# Shaping a nanobody against a glyoxalase-like domain

A tryptophan lies among the strands of this target, a bacterial glyoxalase-like domain protein, in a site lined with aliphatic side chains and bordered by loops. The binder is a nanobody (VHH).

Target sequence: MQTHYLEIVTPDVDATCSALERIHGTTFSDPQMELGDARIAEMSDGGTIGVRAPMHSAEEAVARPYVLVEDIDAAVEAAREAGGEIALPPMEIPGRGKCAIYLLGGNQFGLWQTLP

Starting binder: EVQLVESGGGLVQPGGSLRLSCAASGVTFSTSIMGWFRQAPGKGREFVATHSRISDGSRTNYADSVKGRFTISRDNAGNSVYLQMNSLRAEDTAVYYCLFSAAKVDYLAFPFGYWGQGTQVTVSS

Predicted structure:
């Protein structure tokens, strides 16, 4: 099991990025439109962390992991069968593959299928 | 393939009005969130308004900066969204982007949707 993307949703994007840069010695990018203007940094194990603002007042601040999967449709069905509620069915992220979101145990979880 | 086409941008004087339109094609989802975001020069993309069509009904949400001046609406087929912008101010100048998302809940508004190419709105005397 590998985290492909760690999404940090926070009202304080630049402050959070600056703090994480200081804590970990990394550099966050300019905003990436396909990731909701998330600023991203590569993690040493091959995953990516992204920091973005909530997109409207109803969206809560979260840290949401997206686990890498080979077949996102099969993974979504497995999540549903395990008692997860599907909040986002598989959707394309231009240039990056597909993602989905499910709810389980009071937490938000992501699935990510990269491009072939 | 989902495609979004924005229109209605332009140059307007302060206090004026514009109506933006966004048509989505290739859409087959029974629930969806459509909305508008904007980006001023040198700033990040800012939420403007959303119209959610989810299983327990429709809801609208607005950024505080546009409440009372902007109204979002959606056609009965649900594939087009409109933004009526009244009492425009210089600070409303931005590229306005349409969003379509198949999310089933609106508290998971997100970037992982389809975005249009943007339409320029310029408020200048």
């Amino acid at each position: 099991m590998q985290t492909h993307y760690l999404e940090i949703v926070t009202p304080d994007v630049d402050a959070t990025c600056s703090a994480l840069e200081r804590i970990h010695g990394t550099t966050f990018s300019d905003p990436q439109m396909e990731l909701g203007d998330a600023r991203i940094a590569e993690m040493s194990d091959g995953g990516t962390i992204g920091v973005r603002a909530p997109m409207h007042s109803a969206e809560e601040a979260v840290a949401r992991p997206y686990v890498l999967v080979e077949d996102i449709d099969a993974a979504v069905e497995a999540a549903r069968e395990a008692g997860g509620e599907i909040a986002l069915p598989p959707m394309e992220i231009p240039g990056r593959g597909k993602c989905a979101i499910y709810l389980l145990g009071g937490n938000q979880f992501g699935l990510w299928q990269t491009l072939p | 393939e989902v495609q979004l086409v924005e229109s209605g941008g332009g140059l307007v004087q302060p206090g004026g009005s514009l109506r933006l339109s966004c048509a989505a094609s290739g859409v087959t989802f029974s629930t969806s969130i459509m909305g508008w975001f904007r980006q001023a020069p040198g700033k990040g993309r800012e939420f403007v308004a959303t119209h959610s069509r989810i299983s327990d009904g429709s809801r609208t949400n607005y950024a505080d900066s546009v409440k009372g001046r902007f109204t979002i609406s959606r056609d009965n087929a649900g594939n087009s969204v409109y933004l009526q912008m009244n009492s425009l101010r210089a600070e409303d100048t931005a590229v306005y982007y349409c969003l379509f998302s198949a999310a089933k809940v609106d508290y998971l508004a997100f970037p992982f949707g389809y975005w249009g190419q943007g339409t320029q709105v310029t408020v200048s005397s």

All structures and outcomes here come from computational predictions of the interface, not from measurements. Numbering runs sequentially along each chain rather than by an antibody scheme.

The starting binder engages mainly through CDR3, with framework residues against target Met55 and His56. Each trial mutates the incumbent, the best design so far, and is compared with it. Mutations are always in the binder, and the partners they touch belong to the target.

## CDR3 across the target's strands and loops

Binding with Y107M + A109I is predicted to hold about level. In CDR3, Tyr107 only grazes the region around target Ala58 and Gln108, and methionine finds no steady partner. Ile109 trades alanine's contact with His56 for Ile101, while binder Asp106 loses its backbone hydrogen bond to His56. Gains and losses may cancel, and the incumbent stays.

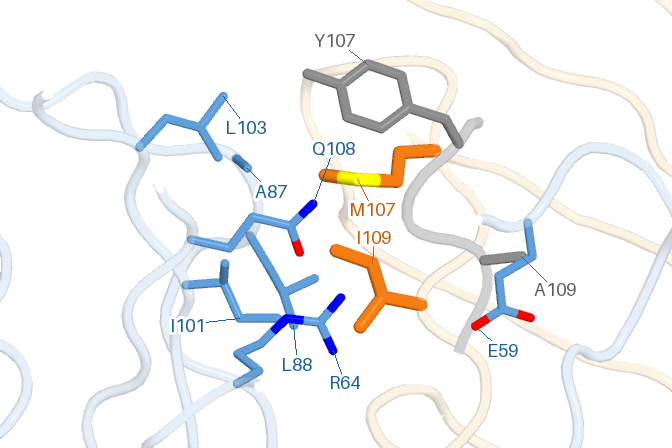
A109I and Y107M near target Ala87, Leu88, Ile101 and Gln108, with old side chains gray, new ones orange and target residues blue. Throughout, dashed lines are the polar contacts of just the one model drawn; the text goes by what most predictions agree on, which may be fewer bonds.

Next comes Y107W + P111A, and the predicted outcome is an improvement. Trp107 settles against target Ala58 and Gln108, which tyrosine merely brushes. Ala111 keeps Arg52 but gives up proline's contacts with Leu35, Gly36 and Met55, and binder Lys104 picks up Pro89. The broader indole is a plausible contributor, though the mutations are not separated. Both carry forward.

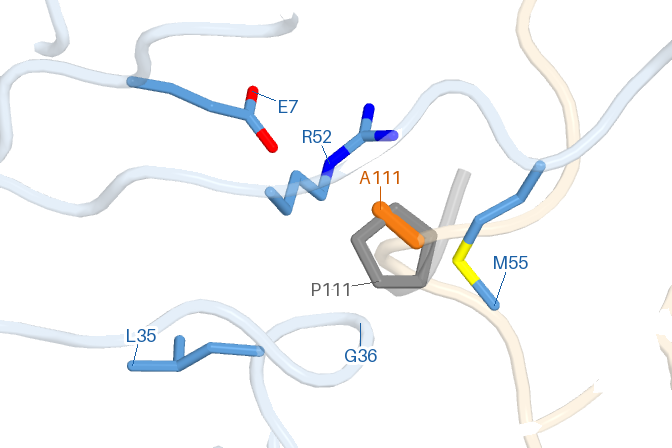
P111A beside target Leu35, Gly36, Arg52 and Met55.

I'd call D106E + F110G + F112W a predicted winner. Binder Phe112 sits among target Glu7, Leu35, Tyr66, Ile93, Cys99 and the target's own Trp112. Tryptophan stays in that pocket, adds Leu88 and hydrogen bonds to Tyr66, so a larger ring with a donor seems to suit this partly polar cavity.

Gly110 gives up phenylalanine's packing on Met55 and His56, and Glu106, like aspartate, only skims His56. Binder Phe29 also leaves Pro89. All three mutations join the incumbent and share the credit.

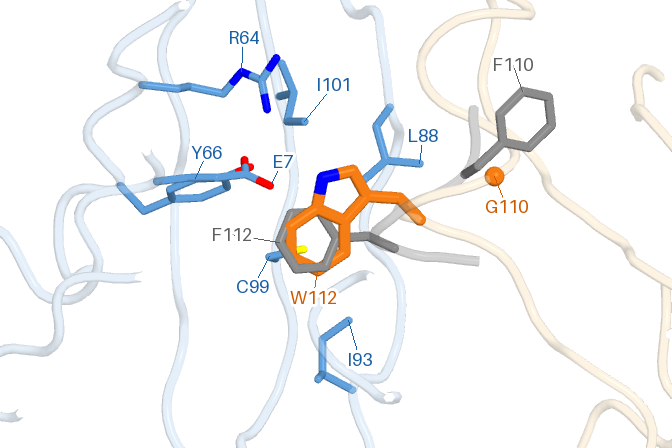
F112W and F110G with target Glu7, Tyr66, Leu88, Ile93 and Cys99.

## The strand face from target Ala87 to Ile101

Predicted binding with L108I + Y114F worsens sharply. Binder Leu108 bridges target Ala87 and Ile101, whereas isoleucine keeps only Ile101. Phe114 rests on Met91 just as tyrosine does. Earlier branching or the missing hydroxyl could matter, but the contacts hardly explain so large a drop. The pair is discarded.

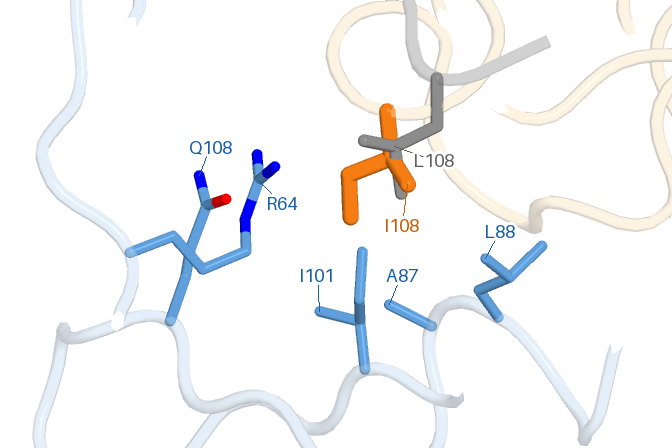
L108I near target Ala87, Leu88 and Ile101.

The binder now takes L108V + G110F + W112F, and the computed outcome is a decline. Val108 swaps target Ala87 for Leu88 while keeping Ile101, and Phe110 recovers Met55 and His56. Phe112 occupies the pocket but cannot hydrogen bond to Tyr66. Binder Ala111 even gains a backbone bond to Gly36, and Tyr114 reaches Glu92. Extra contacts apparently do not offset the smaller side chains at 108 and 112, and the incumbent stands.

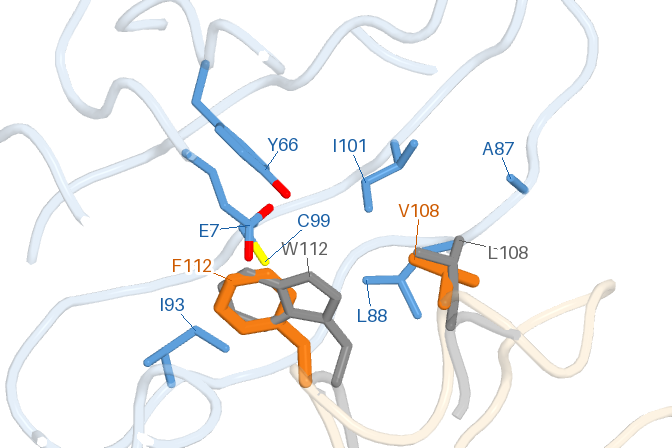
W112F and L108V with target Tyr66, Ala87, Leu88 and Ile101.

I'd call S101A + G110N + Y114Q a heavy loser for predicted binding. The variant has no reliable placement on the target, so its contacts cannot be read. In the incumbent, Ser101 and Gly110 just brush target Leu88 and Met55, respectively, while Tyr114 lies on Met91. Losing that ring is one suspect, and restricting the backbone at glycine is another. Nothing is kept.

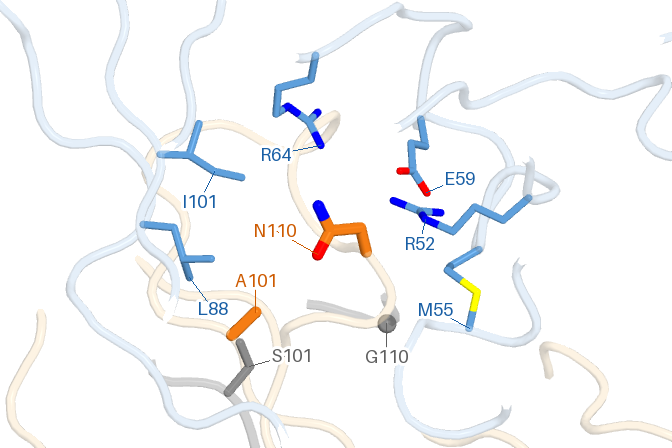
G110N and S101A near target Arg52, Met55 and Leu88.

Binding with L108H + W112V + Y114F is expected to worsen greatly. Again no dependable pose emerges. Valine is probably too small for the pocket that binder Trp112 fills, and histidine brings polarity to the position facing target Ala87 and Ile101. With the hydroxyl at 114 also gone, the blame cannot be divided. The incumbent remains.

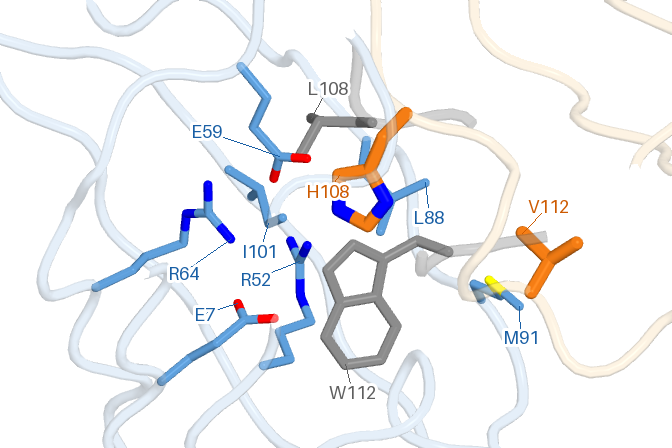
W112V and L108H laid onto the earlier design's pose, near target Glu7, Leu88, Met91 and Ile101.

## The His56 loop and the pocket beside Tyr66

The next pair is E106D + Y114T, and the predicted result is a steep decline. The binder adopts a different pose, in which Asp106 hydrogen bonds to target His56, touches Glu59 and makes a backbone bond to Arg64. Thr114 has no steady partner in place of Met91. Since earlier incumbents carry Asp106, I suspect the lost ring more. Neither mutation survives.

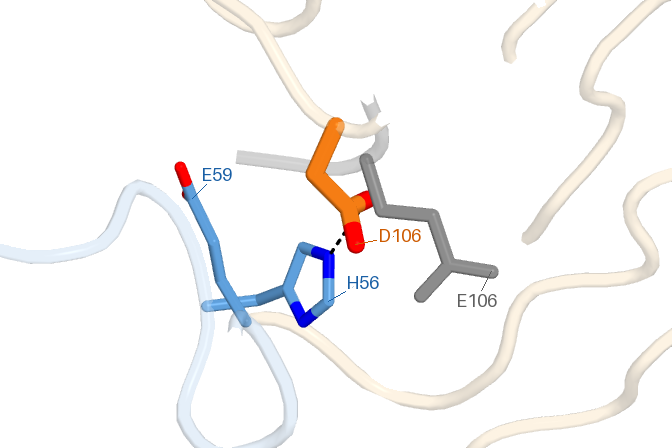
E106D with target His56 and Glu59, the old binder laid onto the new pose.

I'd call G110T + W112Y a predicted loser. Thr110 packs against target Met55 and hydrogen bonds to its backbone. Tyr112 bonds to Glu7, Arg64 and Tyr66 and touches Leu88, Cys99 and Ile101, but loses Leu35, Ile93 and the target's Trp112.

In the framework, Phe37 leaves Met55, and Arg45 loses its hydrogen bond to Met33 and salt bridge to Asp37. New polar bonds seem poor compensation for these losses, so the incumbent is unchanged.

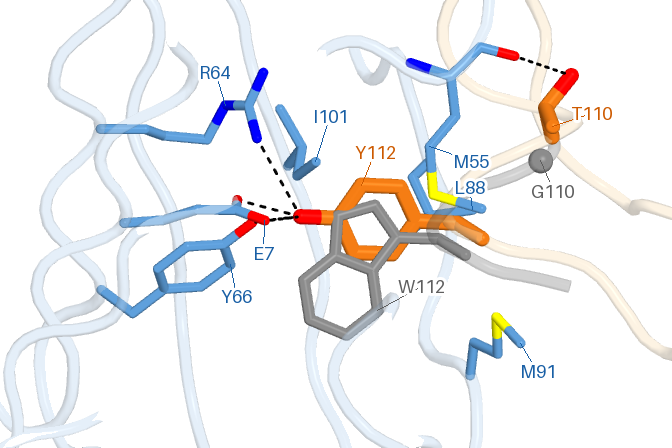
W112Y and G110T with target Glu7, Met55, Arg64 and Tyr66.

## Around target Ala87 and Met91

Modelled binding with V105N + L108Y + Y114P worsens severely, and the binder finds no trustworthy pose. Val105 had only light contact with target Ala87. Tyrosine may crowd the space where Leu108 meets Ala87 and Ile101, while proline removes the ring from Met91 and constrains the backbone. All three are dropped.

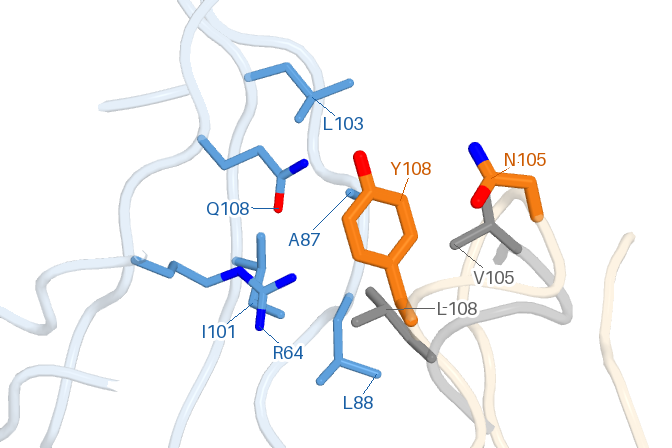
L108Y and V105N near target Ala87, Leu88 and Ile101.

With G113S + Y114K, the expected outcome is a large decline. This variant cannot be placed with confidence either. Gly113 sits at the edge of target Met91, where serine might hinder the loop's shape, and lysine replaces the flat ring at 114 with a flexible, charged chain. The incumbent stays.

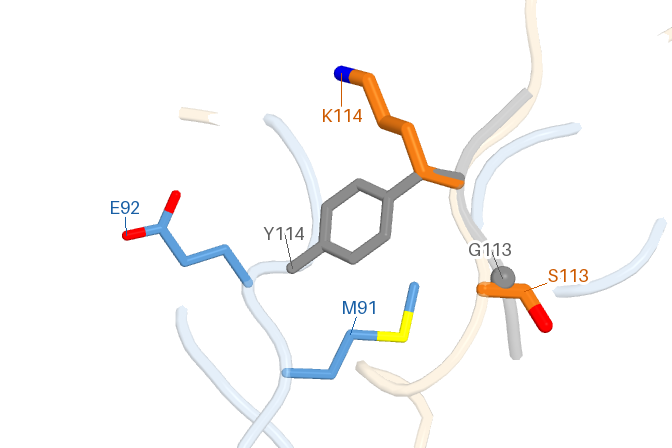
Y114K and G113S laid onto the earlier design's pose, beside target Met91 and Glu92.

I'd call G57S + A102P a winner for predicted binding. Position 57 in CDR2 has no steady target contact either way. In CDR3, Ala102 touches target Pro89, whereas proline nestles against Leu88 and Met91, offering nonpolar surface and perhaps stiffening the loop.

The gain comes despite binder Arg45 losing its bonds to Met33 and Asp37, and binder Trp112 losing Leu35. Proline looks the likelier cause, but is not tested alone. Both mutations carry forward.

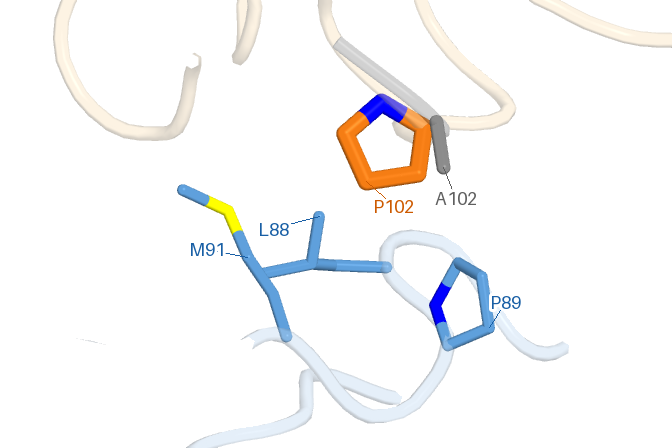
A102P against target Leu88, Pro89 and Met91.

## The rim of the site

Binding with K104R + W107F is predicted to hold roughly steady. Arg104 preserves the backbone-to-backbone hydrogen bond with target Ala87 and adds some packing there. Phe107 covers Ala58, Glu59 and Gln108, as tryptophan now does, suggesting that either ring can serve. The incumbent is retained.

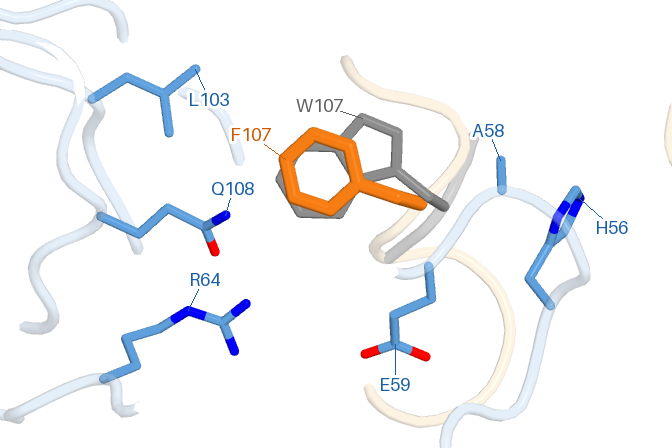
W107F beside target Ala58, Glu59 and Gln108.

Then comes S58V + K104L + Y114H, with essentially no change in computed binding. Position 58 in CDR2 has no steady contact before or after. Leu104 keeps the backbone bond to target Ala87 and packs against Ile86, Ala87 and Pro89, while binder Trp112 regains Leu35.

His114 still lies on Met91. Like tyrosine, it is an aromatic ring with a polar group, which may explain why it is tolerated, although Leu104 could be masking a cost. The set is not adopted.

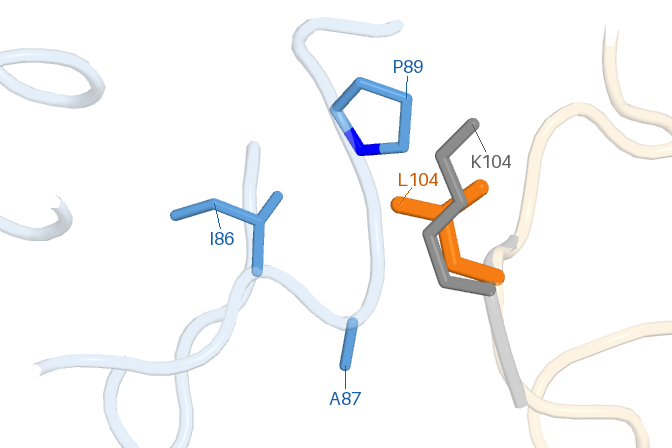
K104L beside target Ile86, Ala87 and Pro89.

I'd call E106V + A111S a predicted loser. In this incumbent, Glu106 both touches and hydrogen bonds to target His56, and valine keeps only the packing. Ser111 adds a hydrogen bond to Arg52 while retaining alanine's contact, and binder Arg45 reaches Met55. The new bond may not repay the lost one, or the cost of taking a hydroxyl out of water. Both mutations are rejected.

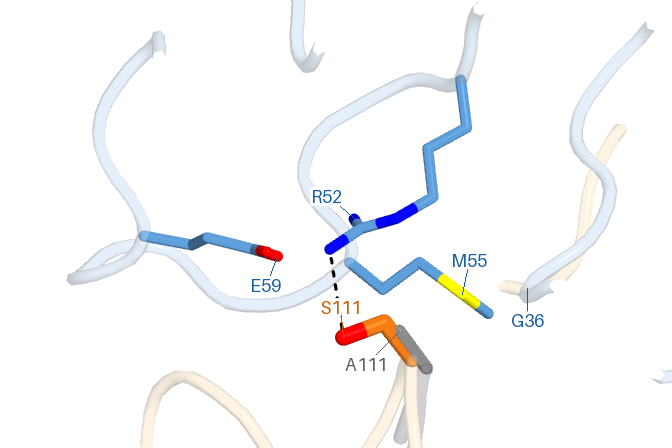
A111S near target Gly36, Arg52 and Met55.

## What this target wants

The best design carries G57S + A102P + D106E + Y107W + F110G + P111A + F112W. Its predicted binding is far better than the start's, with a confidently modelled interface.

Final binder: EVQLVESGGGLVQPGGSLRLSCAASGVTFSTSIMGWFRQAPGKGREFVATHSRISDSSRTNYADSVKGRFTISRDNAGNSVYLQMNSLRAEDTAVYYCLFSPAKVEWLAGAWGYWGQGTQVTVSS

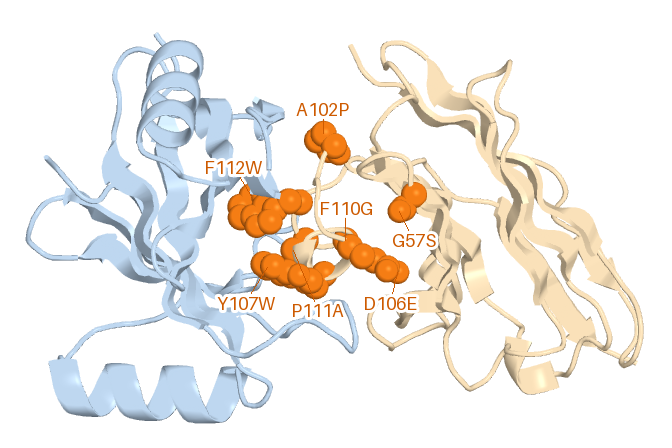
The final complex, with the target pale blue, the binder pale orange and side chains that differ from the start as orange spheres.

The predictions favor a CDR3 that lays rings and aliphatic groups across the target's strands, though every trial combines mutations, so each preference is an inference. Binder position 112 does best with tryptophan in the pocket formed by target Leu88, Ile93, Cys99, Ile101 and Trp112. Leu108 spans Ala87 and Ile101, Pro102 fits against Leu88 and Met91, and Tyr114 covers Met91, with histidine a possible substitute.

At the rim, they favor tryptophan or phenylalanine at 107 over target Ala58, Glu59 and Gln108, and glutamate at 106 for His56. Small residues suit 110 and 111, with Ala111 against Arg52, while framework Phe37 and Phe47 meet Met55 and His56. Position 104 bonds to Ala87 through its backbone and accepts varied side chains.

The predictions argue against shrinking the binder's Trp112, replacing Leu108, or putting anything but a polar aromatic at 114. Extra hydrogen bonds are no reason by themselves to accept a mutation, especially when they cost established packing.